Designing a helical minibinder against a MarR family regulator

The starting design is an 82-residue, three-helix minibinder that lies against helices of a MarR family transcriptional regulator from Eubacteriales. All structures and binding outcomes here come from computation, not measurement.

Target: MEDLEINKDNSVEKEEQFSDANFNESREVINEIVVELFNNIMMIEEKAVRMRGISNLTMSEIHAIDAIGIGDGKMMSEVAEQLHITMGTLTSTMTKLEKKGYAKRTKDPTDRRVVLASLTRKGELAYKIHKNFHDEMVDRVILDLNLHEDKVLIKSLRNINEFFLKEYLED

Starting design: NEAARISRKAAQAALAIDDPGEREFLKRLLDLKYSIYRFQYEDMLTNLARRGSEGARKEYREVLREWLEIIEVYRELRRALS

The two are predicted to dock like this:
């Protein structure tokens, strides 16, 4: 009876250990593929977008251009929130974008405590090049994979996009 | 190279995955990765081909070599998951 109980306990512990070890190994491999997917895609995207005519911007600067968008101006606080970065980090990025001629900061004429970020004509061109690249890529991927019917994968793509933005903002 | 190392590790892990749901998810993730890379690499090759400079031709060959490696890695992984 003790030997049978000891063998049962050892068997249960071995099954739990083996199951946990296999689960952890599979999770690590999946995570590694996901991380490598996003890191490599972002590095290749920078190259590809540069070849379309945005040759002197980092991906962080391109994402800031995207968050500012075309229009009359967006509050700096709103841009920082959308990018998930601090105002200090955004201020540094804006200084670089202004120096390169892509963006400008202005005070709201109705409330001079509010600073608005907006794109120059050069910035609007960069915004459009980057958006067209992404729109074309998404259209191709949707067609290649028939994703419009796959809600689980679409949810995963949203999580992937959020992770992607995080990685570029730490640039 | 780094892509080959990742391919071999992923292929070994794919062979160990018995759950049909996990295998299907991994296939879809690889197909997504491949579709994105295909667009990115074809776009780069198209733009480099238009330039015609010696620098652009050198970069075209490097980009093409990278793309061919990615195609090989994808085919190996897809086969392992079939």
């Amino acid at each position: 009876m003790e030997d049978l109980e000891i063998n049962k306990d050892n068997s249960v512990e071995k099954e739990e250990q083996f199951s946990d070890a296999n689960f952890n190994e599979s999770r690590e491999v999946i995570n590694e593929i996901v991380v490598e997917l996003f890191n490599n895609i972002m590095m290749i995207e920078e190259k590809a977008v540069r070849m379309r005519g945005i040759s002197n911007l980092t991906m962080s600067e391109i994402h800031a251009i995207d968050a500012i968008g075309i229009g009359d101006g967006k509050m700096m606080s709103e841009v920082a929130e959308q990018l998930h970065i601090t105002m200090g980090t955004l201020t540094s990025t804006m200084t670089k974008l202004e120096k390169k001629g892509y963006a400008k900061r202005t005070k709201d004429p109705t409330d001079r405590r509010v600073v608005l970020a907006s794109l120059t004509r050069k910035g609007e061109l960069a915004y459009k090049i980057h958006k067209n690249f992404h729109d074309e890529m998404v259209d191709r991927v949707i067609l290649d994979l028939n994703l419009h019917e796959d809600k689980v994968l679409i949810k995963s793509l949203r999580n992937i996009n959020e992770f992607f933005l995080k990685e570029y903002l730490e640039d | 190279n780094e892509a080959a190392r990742i391919s071999r590790k992923a292929a070994q892990a794919a062979l160990a995955i018995d759950d049909p749901g996990e295998r299907e998810f991994l296939k879809r993730l690889l197909d997504l990765k491949y579709s994105i890379y295909r667009f990115q690499y074809e776009d780069m090759l198209t733009n480099l081909a238009r330039r015609g400079s010696e620098g652009a031709r050198k970069e075209y060959r490097e980009v093409l070599r990278e793309w061919l490696e990615i195609i090989e890695v994808y085919r190996e992984l897809r086969r392992a998951l079939s």

The binder's second helix supplies most of the interface, running from the target's Ile33 and Leu37 past Ile41 and Ile44 to Met51, and also meeting the stretch from Phe133 to Leu145. Its first helix lies along target Val29 to Glu36, and its third reaches Lys47 and Met51. Each step alters the best design so far and is compared with it.

What happens with L26Y, where the binder's leucine only grazes target Ile33?

Prediction: Affinity falls, and no reliable pose emerges. Tyrosine may be too bulky or polar for this hydrophobic spot, so Leu26 stays.

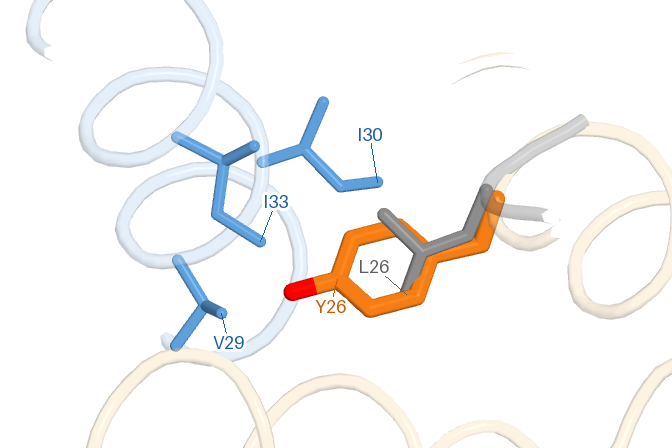
L26Y overlaid on the earlier pose near Val29, Ile30 and Ile33, with the old side chain gray, the new one orange and target residues blue. Only one of the repeated predictions is pictured each time, with dashes for its possible hydrogen bonds; a bond that most other predictions lack is treated as absent in the text.

How does D31Y + M44L fare? Binder Asp31 brushes target Leu145, while Met44 rests against target Lys47, Ala48 and Met51.

Prediction: The calculation sees little difference, and neither change is kept. Leu44 retains methionine's partners, and Tyr31 lies against target Asp144, Leu145 and His148, hydrogen bonding to the histidine. Losses elsewhere, including binder Gln40's hydrogen bond to the backbone of target Ile41, may offset the gains.

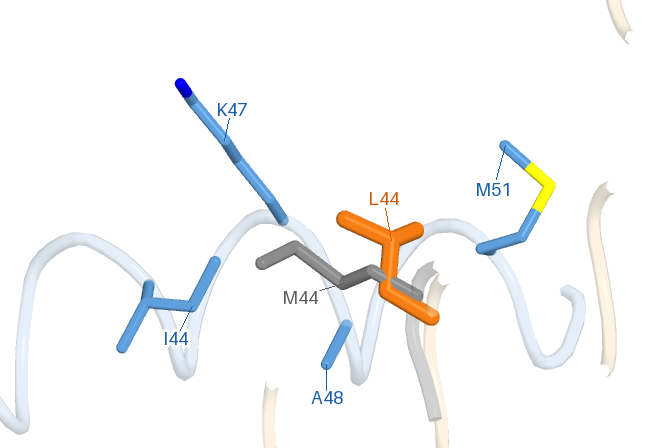
M44L beside target Ile44, Lys47, Ala48 and Met51.

What about L29Y + R38E? Binder Leu29 sits on target Ile33 and Leu37, and binder Arg38 lies near the like charge of target Arg140.

Prediction: The pair is disfavored and dropped, with no dependable placement of the binder. Reversing the charge could relieve repulsion, but target Asp144 is also nearby, and tyrosine may crowd the leucine's hydrophobic site. Either change could be responsible.

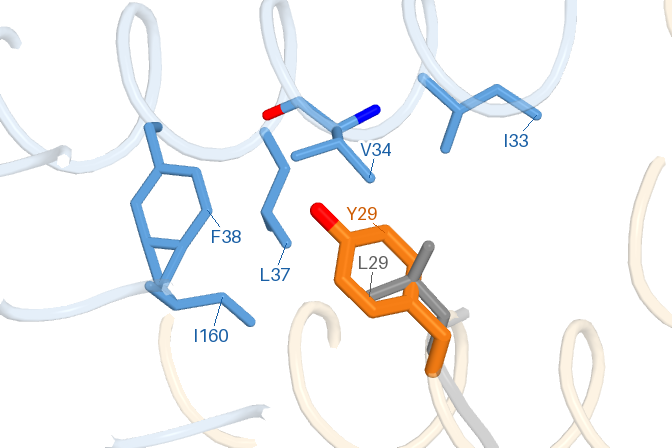
L29Y overlaid on the earlier pose among target Ile33, Val34, Leu37, Phe38 and Ile160.

Where does I6R + Y37N lead? Binder Ile6 touches target Glu36, and Tyr37 covers target Asn40 and Ile41, hydrogen bonding to Asn40.

Prediction: Affinity rises, making this the best design so far. Arg6 forms a salt bridge with Glu36, while Asn37 only skims the target. Binder Lys33 now hydrogen bonds to Asn40, and binder Ile17 and Glu22 reach target Val29 and Ser26, although Lys9 loses its salt bridge to target Glu32. Removing the ring may let the helices settle differently, but this step cannot separate the changes.

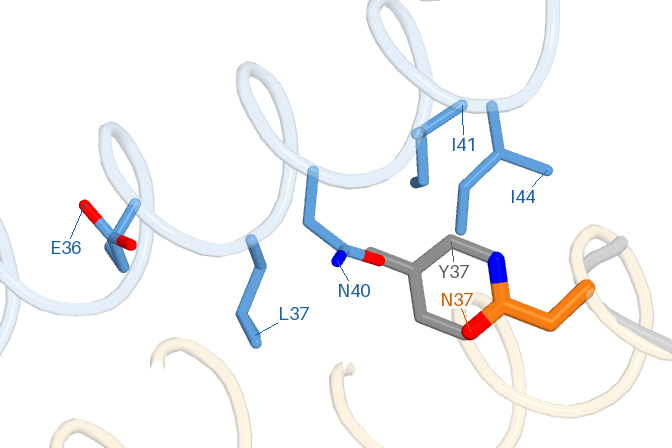
Y37N near target Leu37, Asn40, Ile41 and Ile44.

How is D43E + R51K received? Binder Asp43 forms a salt bridge with target Arg52, touches Phe133 and lies near the like-charged Glu136. Binder Arg51 hydrogen bonds to the backbone of target Met51.

Prediction: These changes are expected to weaken binding and are set aside. Glu43 keeps the same partners, but Lys51 finds no lasting contact, and binder Glu59 leaves Met51. Arginine's longer reach may matter, though the glutamate could also contribute.

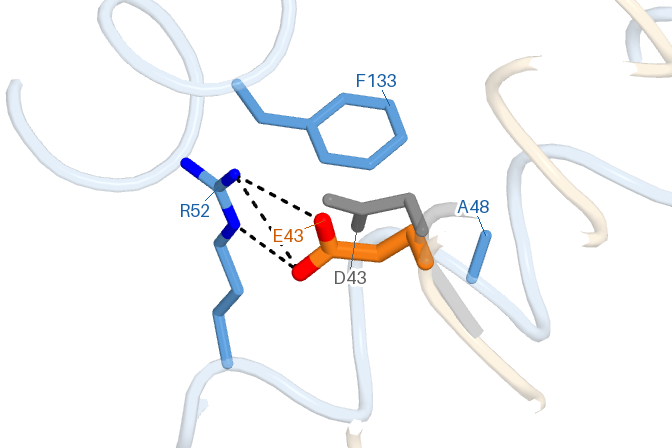
D43E beside target Ala48, Arg52 and Phe133.

What follows from F25Y + R38L? Binder Phe25 leans on target Ile30, and Arg38 now forms a salt bridge with target Asp144.

Prediction: Affinity falls sharply, the pose becomes uncertain, and the pair is rejected. Burying a hydroxyl against hydrophobic residues could be costly, as could giving up the salt bridge.

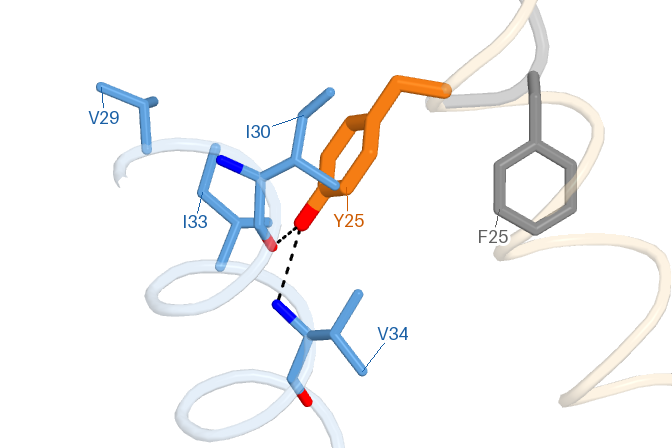
F25Y beside target Val29, Ile30, Ile33 and Val34.

What does R6I do, given the salt bridge between binder Arg6 and target Glu36?

Prediction: Affinity is essentially unchanged, so Arg6 stays. Ile6 contacts target Glu36 and Asn40, while binder Leu32 and Ser35 lose touch with target Leu145. Since the arginine can be undone at little cost, Y37N probably accounts for the earlier gain.

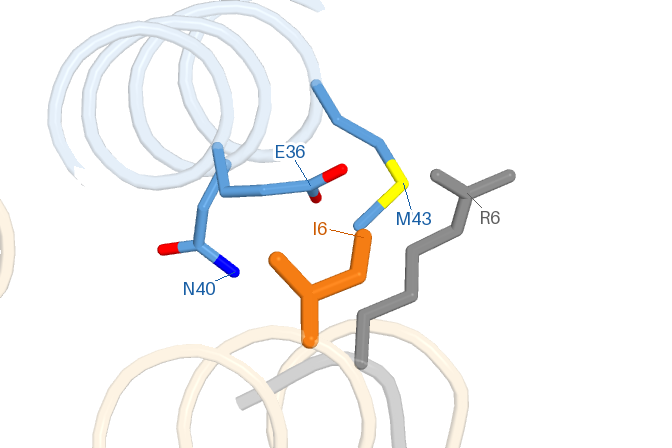
R6I near target Glu36, Asn40 and Met43.

And A10I + K33N? Binder Ala10 lightly touches target Ile33, Glu36 and Leu37. Binder Lys33 lies across target Leu37, Asn40 and Ile41, hydrogen bonding to Asn40.

Prediction: The calculation favors the pair, and both changes carry forward. Ile10 settles onto target Ile33, while Asn33 keeps only Leu37. The larger hydrophobic group plausibly fills space that alanine leaves open, and shortening the lysine may ease crowding, but their shares are unknown.

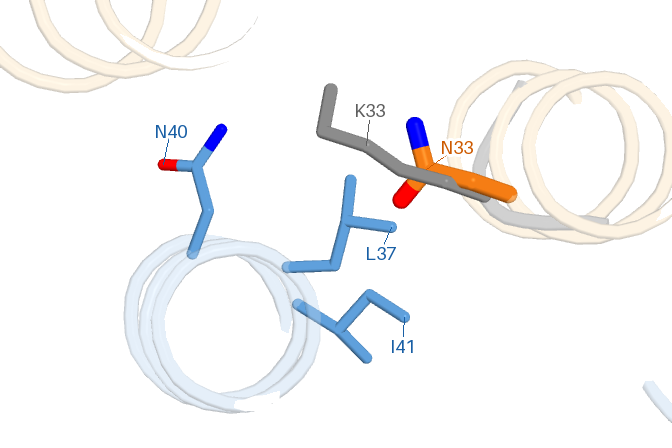
K33N beside target Leu37, Asn40 and Ile41.

What does R6I do in this setting, where binder Arg6 rests on target Asn40 and no longer pairs with Glu36?

Prediction: Modelled binding strengthens, giving a new best design so far. Ile6 fits against target Glu36, Leu37 and Asn40, and binder Glu2 also reaches Asn40. With no salt bridge to surrender, a compact hydrophobic side chain seems the better fit. The value of a change can depend on its neighbors.

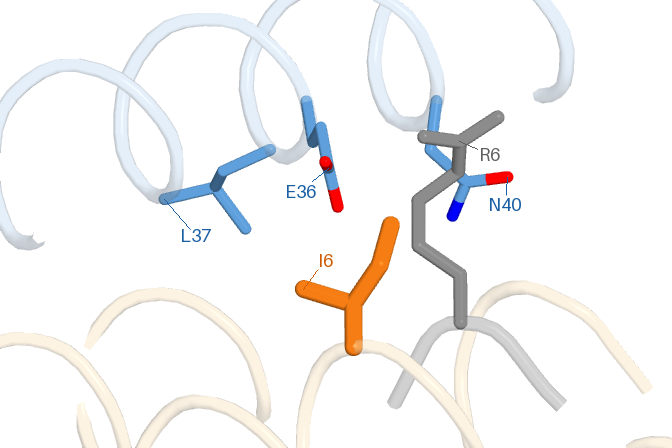
R6I near target Glu36, Leu37 and Asn40, with the old binder overlaid on the new pose.

How about I6S + F39M? Binder Ile6 has the contacts just described, and Phe39 nestles among target Phe133, Glu136, Met137 and Arg140.

Prediction: The pair is strongly disfavored and discarded, with no trustworthy pose. Serine offers little surface, and flexible methionine lacks the flat ring, so two separate patches may suffer together.

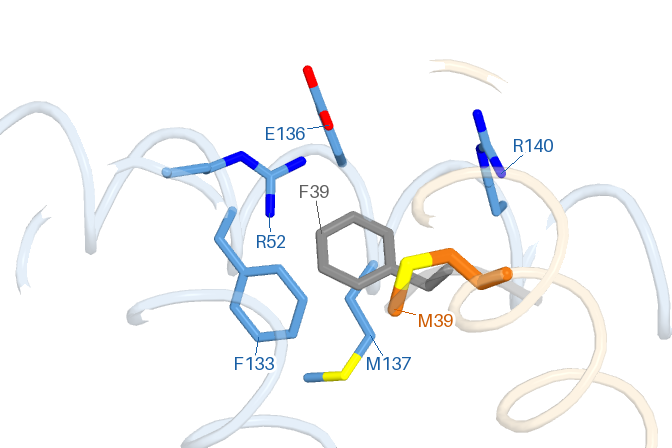
F39M among target Arg52, Phe133, Glu136, Met137 and Arg140.

What comes of I10S + D43F? Binder Ile10 sits on target Ile33, while Asp43 still pairs with target Arg52 beside Phe133 and Glu136.

Prediction: Affinity drops steeply, so neither is adopted. The binder shifts, with Ser10 hydrogen bonding to target Glu36 and Phe43 pressing on target Ala48, Arg52 and Phe133. These contacts apparently cannot replace the salt bridge and the hydrophobic contact, and binder Arg5 also loses its salt bridge to Glu36.

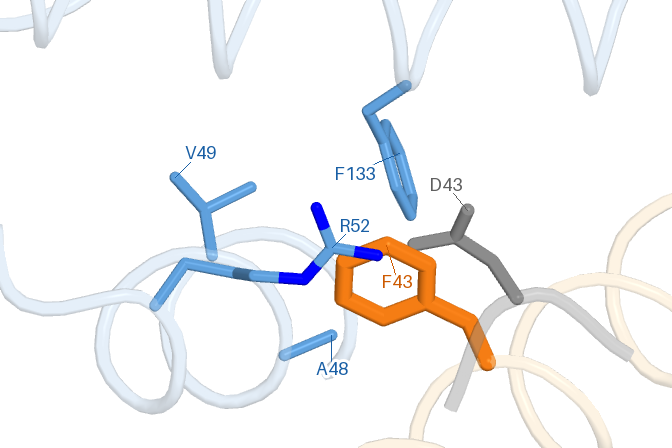
D43F beside target Ala48, Val49, Arg52 and Phe133.

What is the effect of L32S + R78A? Binder Leu32 now only grazes target Val141 and Leu145, and binder Arg78 brushes target His148.

Prediction: Binding is expected to weaken greatly, no convincing pose is found, and the pair is dropped. Such light contacts do not explain the loss, though Leu32 might help support the binder's own fold.

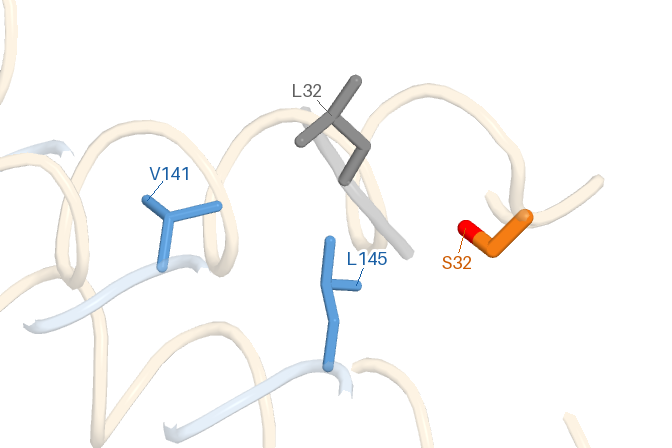
L32S overlaid on the earlier pose near target Val141 and Leu145.

Where does K9A + M44I leave things? Binder Lys9 forms salt bridges with target Glu32 and Glu36 and touches Ile33. Binder Met44 contacts target Lys47, Ala48 and Met51.

Prediction: Affinity holds about level, and the best design so far stands. Ala9 just reaches Ile33, Ile44 keeps Lys47 and Ala48, and binder Glu59 trades Met51 for a salt bridge with Lys47. The lysine's salt bridges may be worth little, or the new one may compensate.

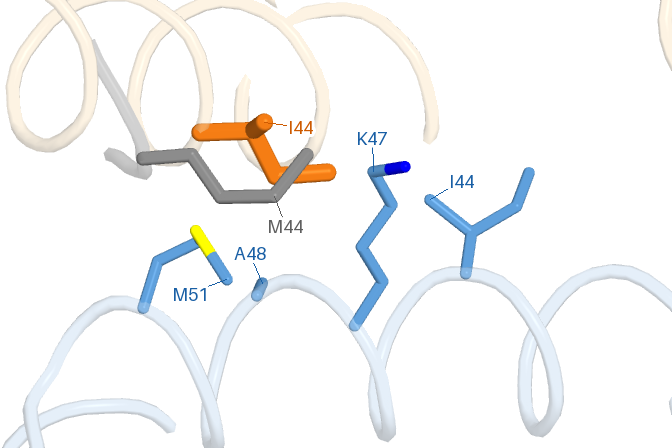
M44I beside target Ile44, Lys47, Ala48 and Met51.

What happens with I17R + Q40Y? Ile17, in a binder loop, lies on target Ser26 and Ile30. Binder Gln40 touches target Ile44 and hydrogen bonds to the backbone of Ile41.

Prediction: The calculation heavily disfavors this pair, which is not kept. Arg17 hydrogen bonds to Ser26 but leaves Ile30, as do binder Glu22, Phe25 and Leu26. Tyr40 contacts target Ile44 and Lys47 without the backbone bond. Uncovering Ile30 is a plausible cause, and the bulky ring may add to it.

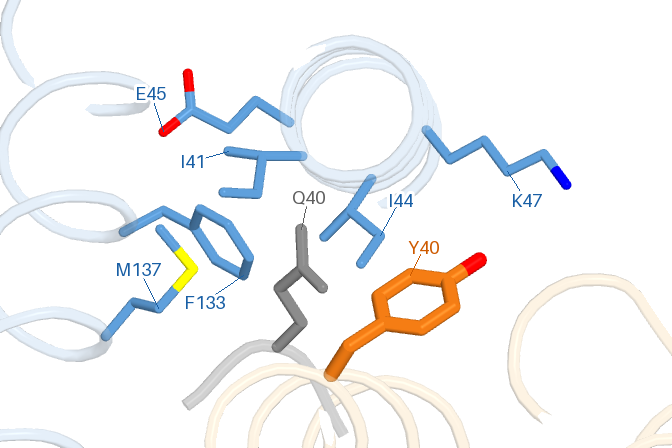
Q40Y among target Ile41, Ile44, Glu45, Lys47, Phe133 and Met137.

How does F39L + L48W fare? Binder Phe39 fills the site formed by target Phe133, Glu136, Met137 and Arg140, and Leu48 rests on target Met51.

Prediction: Affinity falls a long way, and both changes are left behind. Leu39 only skims Met137 and Arg140, and binder Ser35 loses its packing against target Val141 and Asp144. Trp48 still touches Met51, but binder Glu59 no longer does. An underfilled site at position 39 would fit both losses involving it, although neither tests it alone.

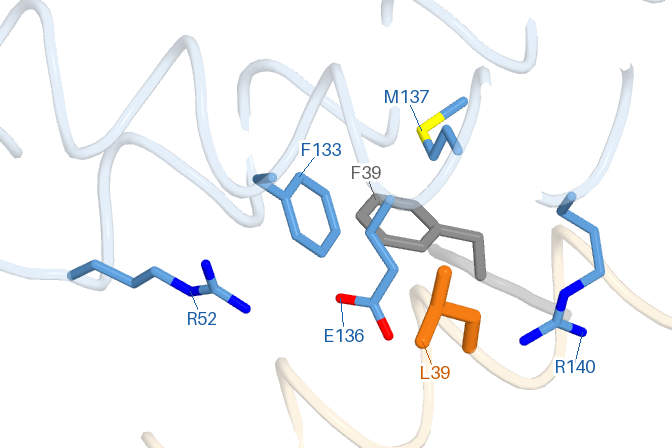
F39L among target Arg52, Phe133, Glu136, Met137 and Arg140.

The best design overall carries A10I + K33N + Y37N, with Ile6 restored. It has a confidently modelled interface and far higher predicted affinity than the start.

Final design: NEAARISRKIAQAALAIDDPGEREFLKRLLDLNYSINRFQYEDMLTNLARRGSEGARKEYREVLREWLEIIEVYRELRRALS

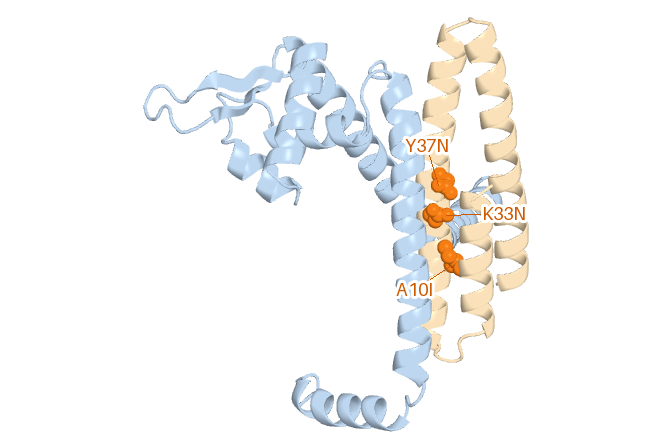
The final complex, with the target pale blue, the binder pale orange and side chains that differ from the start as orange spheres.

What does this target want from a binder? The predictions favor compact hydrophobic side chains along target Ile30, Ile33 and Leu37: isoleucine at binder positions 6, 10 and 17, with Phe25, Leu26 and Leu29. Nearby, at binder positions 33 and 37, they favor small polar asparagines over the original lysine and tyrosine.

Further along, the favored design sets the ring of binder Phe39 against target Phe133 and Met137, and the negative charge of Asp43 against target Arg52. Its Gln40 and Arg51 hydrogen bond to the target backbone, while Ser35 and Glu42 engage target Asp144 and Arg140. Binder position 44 appears to accept methionine, leucine or isoleucine.

The predictions discourage tyrosine at binder positions 25, 26 and 29, serine in place of Ile6, Ile10 or Leu32, and replacing Ile17, Arg38 or Phe39. Apart from L26Y, these warnings rest on paired changes, so the blame placed on any one residue remains an inference.